# Side-chain changes in a minibinder against a flavin reductase

The chemical problem at this site on Megasphaera flavin reductase was to cover exposed aliphatic and aromatic side chains while accommodating the charged groups beside them. Nonpolar surface benefits from burial, whereas a charge stripped of water needs a partner.

Target sequence: MKSLIIYYSQTGRTKALAEKIESRFHCDVIALTPQKKYGNYLLAVLQAGWEKITRRIPGVTASIPNTSQYDAIFIGYPVWYYDVPAFMTQFLKKCDFENKTVIPFATSGSTDIIATLQTLETACAGAVVRHPFICRRRDGDTSKAWLDAIEKDLSEFI

Starting minibinder, 86 residues: SFAERYSDYYSPERIERVLRKKRRYERPDPDIIKVLLQNAPRFNPPSNGGVTEEQIDAMVRFLKEKFPGMSEEELREILYSMFGEP

Co-folded model of the target and the binder:
């Protein structure tokens, strides 16, 4: 069983989750770097909002992966404006997720990942979305139970 | 339906609550974003962290001055939707 992680992290919180996933499943990892430098967190969020209003979405430096070799694809992001960051949505639409299991994980201040799932489904056309996970600022570390559930689910298809 | 696809993970009540709040706050307010961008140094942004409670309070006071018709509660909810709660 082979897995891929595609993620973006502004403050390192999403990266920390990605590192736990990689440690558990030994995944290939793609960290997205938007071509526009956002600066600090406050400026990044304000600029992302302006990009959403003006529809002037920056590209990313990552190459489009060959998804055929993976059974599961983890997709990680901060929740901005109750949604997936626009540049990440744009990148995901270029990838082929047909018949793939997509496992989203998100970080936020207080927003639930539920808010982003319709956008994620649209961007990952043809995927089956399973095991969505949210880590909000006030949450404790609940990722172990989440990873255990994923491991059990995936091992049943061997 | 969306609710059926995620029924193994979420109750219908949790889904409805989240989507109602999203519908209210998902659209960025261009006037608020523009004003905050133009005045960002007033809020002493942290170098690598999220937004602090003090920064949210400062932004609320500033925005109340610029948009006196908006309540403090509404401004806080807009800021939380953008930056998350501190």

Every structure and binding effect here was computed rather than measured. Each design made one change to the parent sequence, meaning the best design up to that point, and was compared with it.

## Ile33→Val

Ile33, in binder helix 3, lay against the target's Gly49, Trp50 and Tyr81. Introduced into the binder, valine gave an improved predicted affinity, and this design became the parent sequence.

Val33 met target Trp50 and Ile53. Elsewhere, binder Phe83 gained contact with target Tyr41, while binder Ser81 eased away from target Tyr82. Removing one carbon may have let the surfaces settle together more comfortably.

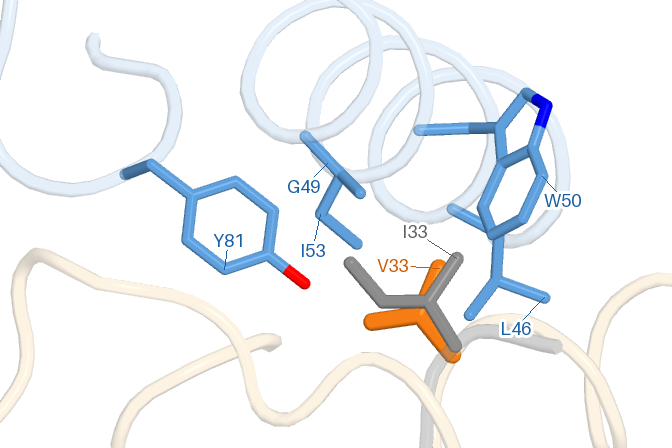
Ile33→Val, with the old side chain gray, the new one orange, and target Leu46, Gly49, Trp50, Ile53 and Tyr81 blue. In every panel, a dashed line is a polar contact in that particular model; the text counts only contacts that most of the models share.

## Leu37→Tyr

One turn along, binder Leu37 touched target Leu46 and Trp50. With tyrosine here, modelled binding stayed about level, and the parent sequence was kept.

The ring reached target Leu43 and retained Leu46 but left Trp50, plausibly an even trade of nonpolar contacts.

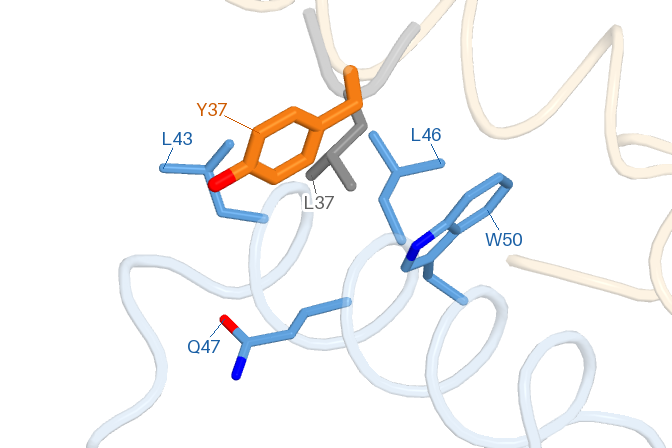
Leu37→Tyr with target Leu43, Leu46, Gln47 and Trp50.

## Pro28→Tyr

Pro28, in a binder loop, nestled among target Gly49, Lys52, Ile53 and Tyr81. Introducing tyrosine lowered the predicted affinity.

Tyr28 found no lasting partner, and the binder shifted. Its Phe83 and Pro86 lost their backbone hydrogen bonds to target Tyr41 and Arg138, respectively. Proline's compact, rigid ring probably helped seat the binder.

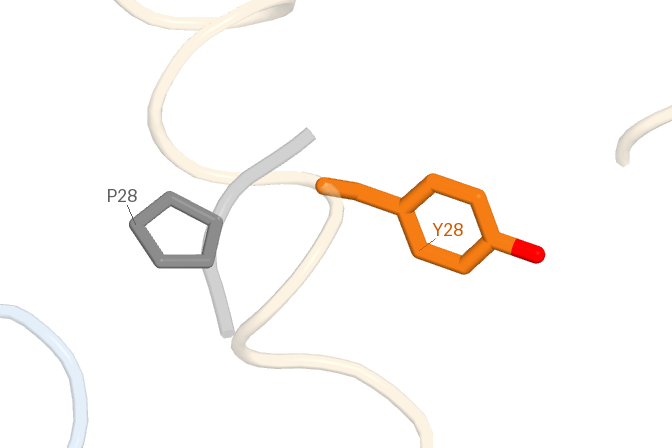
Pro28→Tyr, with the old binder superimposed on the new pose.

## Glu26→Thr

In the same loop, Glu26 only grazed target Lys52, Tyr81 and Tyr82. Threonine in its place compromised the computed affinity.

Thr26 made no persistent contact, and binder Val51 and Phe83 both let go of target Tyr41. An indirect effect through loop shape seemed possible, since threonine branches close to the backbone.

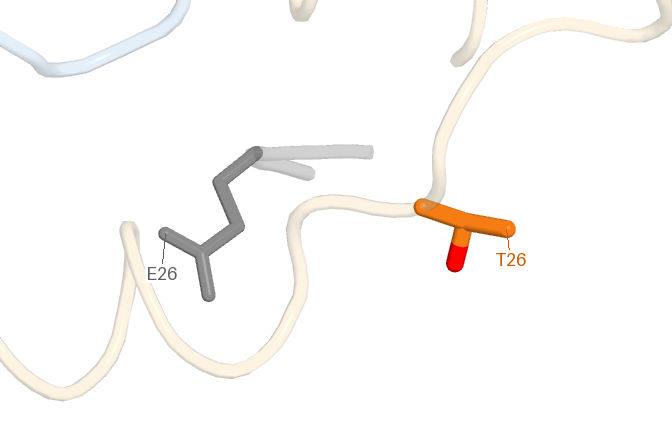
Glu26→Thr, with the old binder overlaid on the new pose.

## Lys34→Leu

Binder Lys34, in helix 3, rested on target Trp50. When it became leucine, predicted binding stayed put, and the change was not kept.

Leu34 touched the same indole ring. The hydrocarbon stem of lysine had presumably supplied much of what leucine could offer.

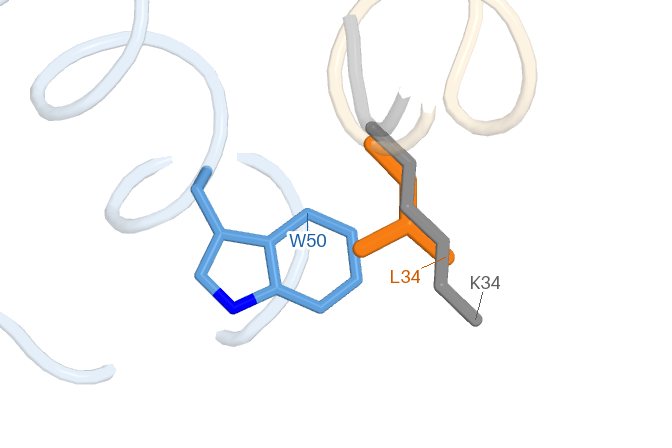
Lys34→Leu beside target Trp50.

## Leu37→Ile

Binder Leu37 still bridged target Leu46 and Trp50. Introducing isoleucine roughly preserved the modelled affinity, so leucine stayed.

Ile37 held both partners. Together with the tyrosine result, this suggested that the patch accepted several shapes of hydrophobic side chain.

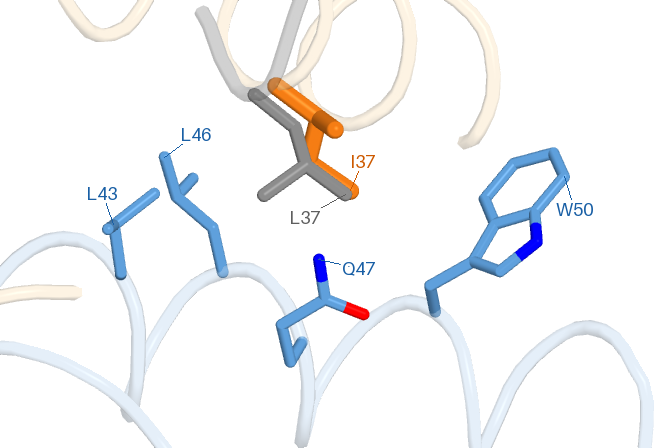
Leu37→Ile with target Leu43, Leu46, Gln47 and Trp50.

## Pro28→Trp

Binder Pro28 sat between target Tyr81 and the helix bearing Gly49, Lys52 and Ile53. Tryptophan here gave a weaker predicted affinity.

Trp28 retained all those partners except Gly49, yet the same distant backbone hydrogen bonds disappeared as with tyrosine. In both designs, binder Phe83 also left target Leu46. A large ring apparently could not replace proline without disturbing the wider interface.

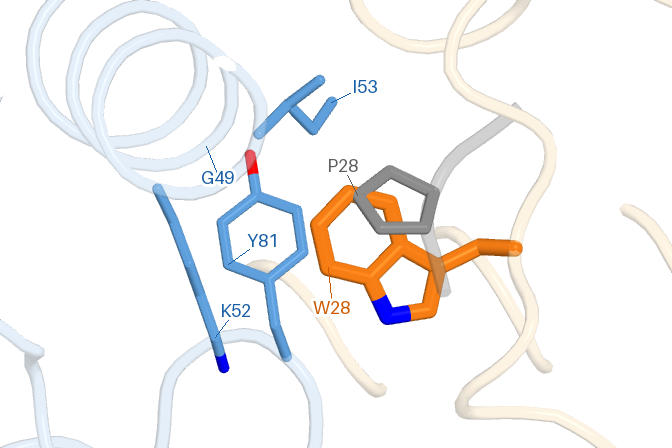
Pro28→Trp with target Gly49, Lys52, Ile53 and Tyr81.

## Gln55→Arg

Gln55, in binder helix 4, brushed target Leu42. With arginine substituted, computed binding went down.

Arg55 had no stable contact with the target, and nothing else was gained or lost, so the contacts left this decline unexplained.

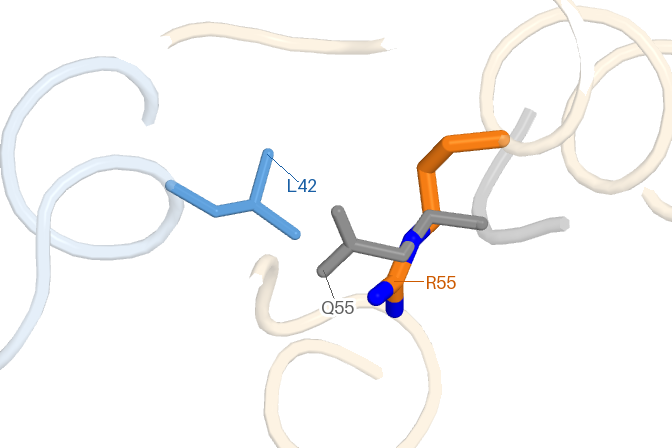
Gln55→Arg near target Leu42.

## Lys22→Phe

Lys22, in binder helix 2, lay along target Tyr82 and Ala115, hydrogen-bonded to both their backbones, and formed a salt bridge with target Asp83. Introducing phenylalanine reduced the expected affinity.

Phe22 kept only the contact with Tyr82. Having neither a charge nor a hydrogen-bond donor, its ring could not replace the ammonium group, which was the likely cost.

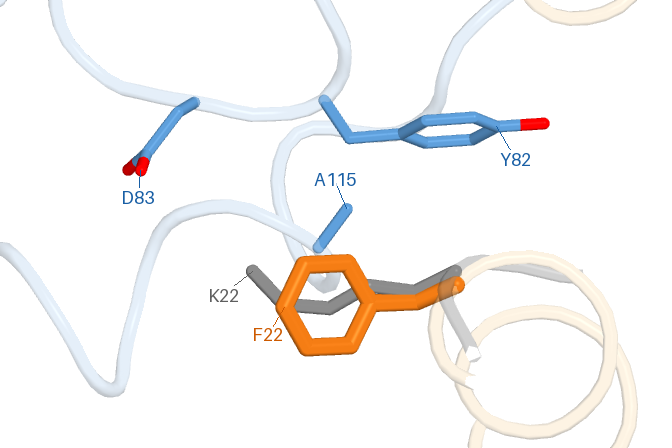
Lys22→Phe with target Tyr82, Asp83 and Ala115.

## Leu75→Ile

Leu75, in binder helix 5, had no sustained contact with the target. Isoleucine at this position gave a higher predicted affinity and joined Val33 in the parent sequence.

Ile75 likewise stayed off the interface. Binder Asn44 gained a hydrogen bond to target Asn40, and binder Pro28 lost touch with target Lys52. That bond had also appeared with Lys34→Leu, without benefit, so it was a poor explanation. Repacking within the binder was one possibility.

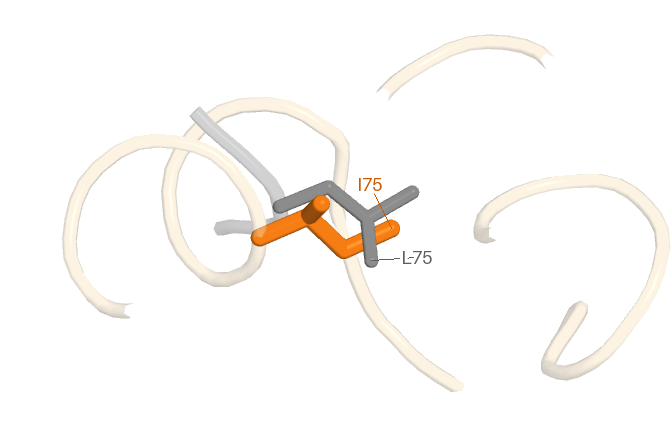
Leu75→Ile in close-up, with no target residue near enough to draw.

## Asn44→Ala

Asn44, in a binder loop, now hydrogen-bonded to target Asn40. When it was trimmed to alanine, modelled binding held about steady, and the parent sequence stood.

Ala44 lost the bond and made no replacement. The interaction was probably worth little, as is common when water can satisfy both partners.

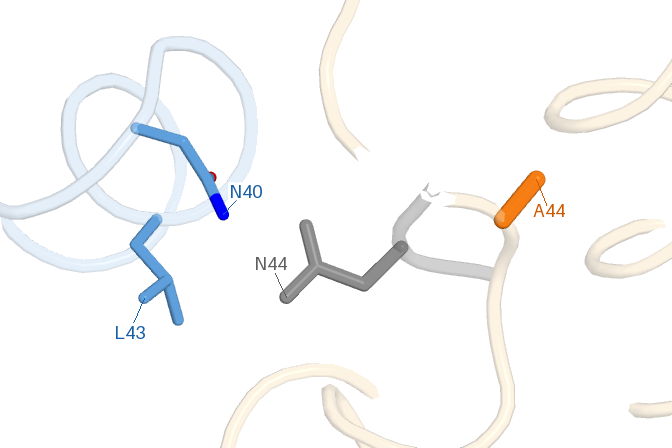
Asn44→Ala with target Asn40 and Leu43.

## Arg27→Ile

Binder Arg27, a loop residue, had no regular partner on the target. Introducing isoleucine left the predicted affinity much the same, and arginine was retained.

Ile27 skimmed target Lys52, which also gained a hydrogen bond to the backbone of binder Glu26. These additions were apparently too marginal to matter.

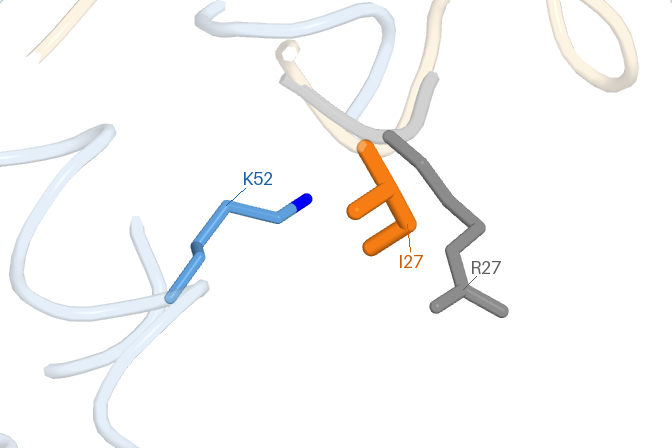
Arg27→Ile near target Lys52.

## Ile15→Glu

Ile15, in binder helix 2, leaned against target Ile114. Placed here, glutamate gave a poorer computed affinity.

Glu15 still touched Ile114, but now brought a carboxylate to a nonpolar surface, probably at a cost in hydration. Binder Phe83 also lost its packing against target Tyr41.

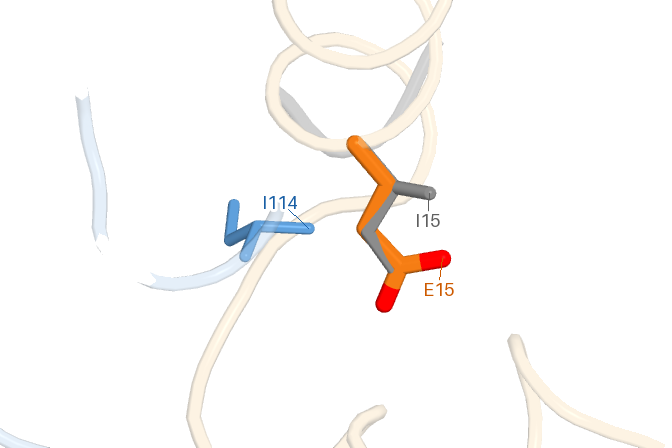
Ile15→Glu beside target Ile114.

## Gly49→Ser

The binder's own Gly49, in a loop, made glancing contact with target Arg137. With serine there, predicted binding was essentially unchanged, and glycine stayed.

Ser49 remained just as peripheral. Neighbouring binder Asn48 gained hydrogen bonds to target Gln10 and the backbone of target Tyr41, again suggesting that extra polar contacts from this loop counted for little.

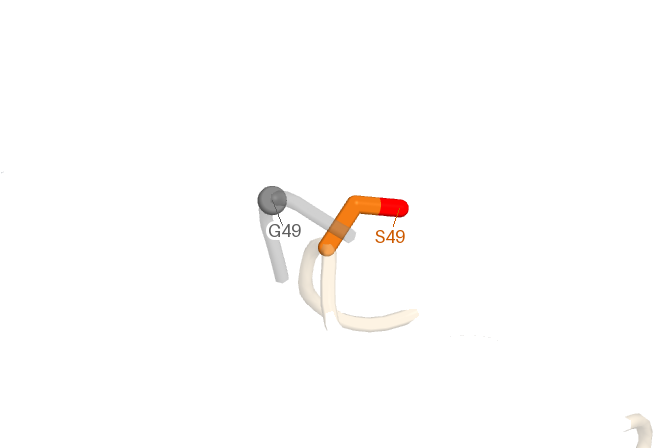
Gly49→Ser in the binder, seen in close-up.

## Ser81→Asp

Ser81, in binder helix 5, scarcely reached target Tyr82. Introducing aspartate lowered the modelled affinity.

Asp81 both pressed against Tyr82 and hydrogen-bonded to it, while binder Asn44 lost its bond to target Asn40. Partly burying a charge may have cost more than the new hydrogen bond repaid.

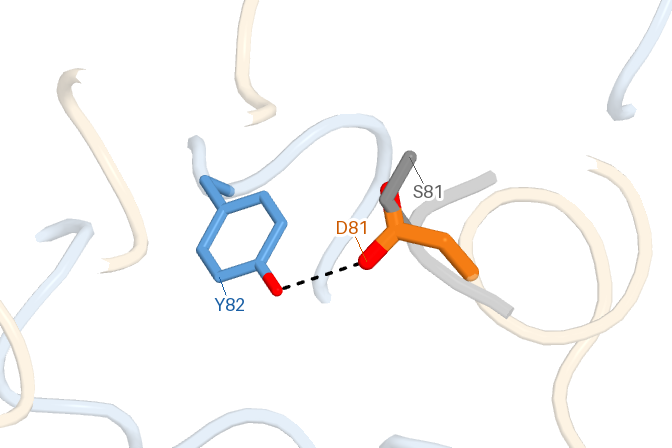
Ser81→Asp beside target Tyr82.

## Tyr10→Lys

Binder Tyr10, in the loop after helix 1, covered target Ile114 and Pro132. Lysine in its place gave a diminished predicted affinity.

Lys10 formed a salt bridge with target Asp112 but sat near the positive target Arg136. Binder Arg14 lost its own bridge to Asp112, and binder Tyr9 its hydrogen bond to the backbone of target His131. The design seemed to have surrendered aromatic packing merely to exchange one ion pair for another.

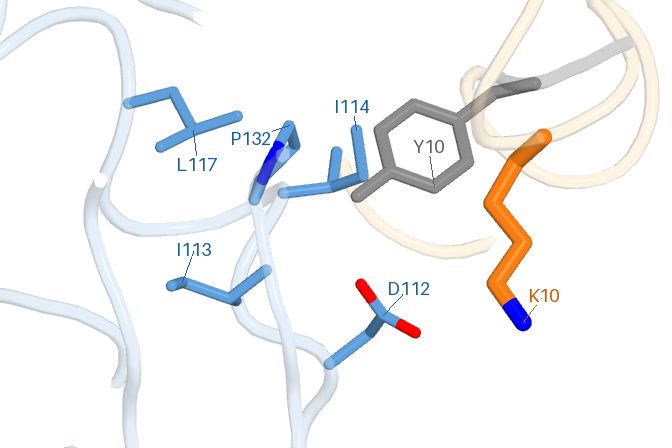
Tyr10→Lys with target Asp112, Ile113, Ile114, Leu117 and Pro132.

## Arg5→Phe

Arg5, in binder helix 1, formed a salt bridge with target Glu121. When it became phenylalanine, predicted binding fell sharply.

The binder could no longer be placed reliably, so no new contacts could be assigned. The charge pair may have anchored helix 1, although the added ring could also have done harm.

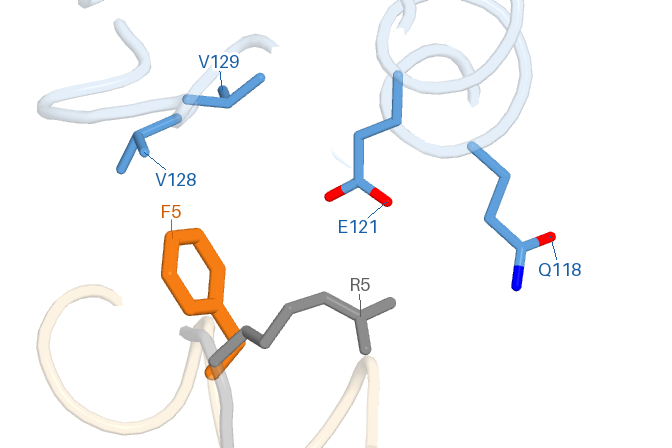
Arg5→Phe with target Gln118, Glu121, Val128 and Val129.

## Ile33→Val/Leu75→Ile and what the target wants

The best design overall was Ile33→Val/Leu75→Ile. With just these conservative changes, its predicted binding was far better than that of the starting minibinder, and its interface was modelled with confidence.

Final sequence: SFAERYSDYYSPERIERVLRKKRRYERPDPDIVKVLLQNAPRFNPPSNGGVTEEQIDAMVRFLKEKFPGMSEEEIREILYSMFGEP

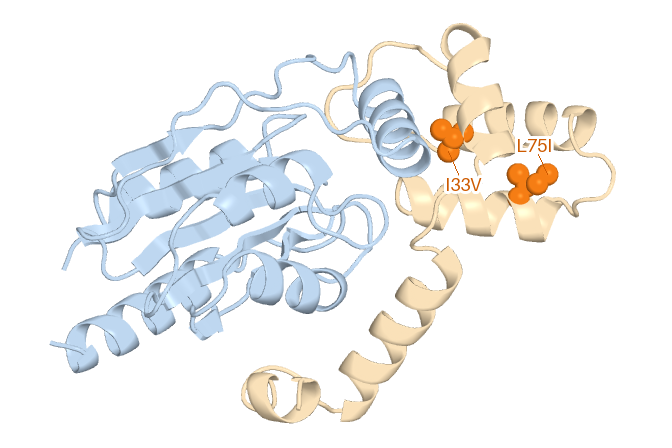
The whole final complex, with the target pale blue, the binder pale orange, and the Ile33→Val/Leu75→Ile side chains as orange spheres.

The predictions favor positive side chains where the target offers a well-placed acid: binder Arg5 opposite target Glu121, and binder Lys22 opposite target Asp83 and the nearby backbone. Around target Ile114 and Pro132, they favor nonpolar cover, such as the binder's aromatic Tyr10 and aliphatic Ile15.

Along the target helix carrying Leu46, Trp50 and Ile53, they favor compact binder residues, proline at 28 and valine at 33, while positions 34 and 37 tolerated other side chains with hydrocarbon surface. Binder Phe83 was never changed, but it lost contacts with target Tyr41 in several poorer designs, so its seating looks worth preserving. Isoleucine at binder position 75, and keeping Glu26 and Gln55, were also preferred despite little or no direct contact.

The predictions argue against large rings at binder position 28, phenylalanine in place of the paired charges at 5 and 22, lysine at 10, and carboxylates at 15 or 81. On this surface, they favor close nonpolar fit and the existing salt bridges over simply adding hydrogen bonds.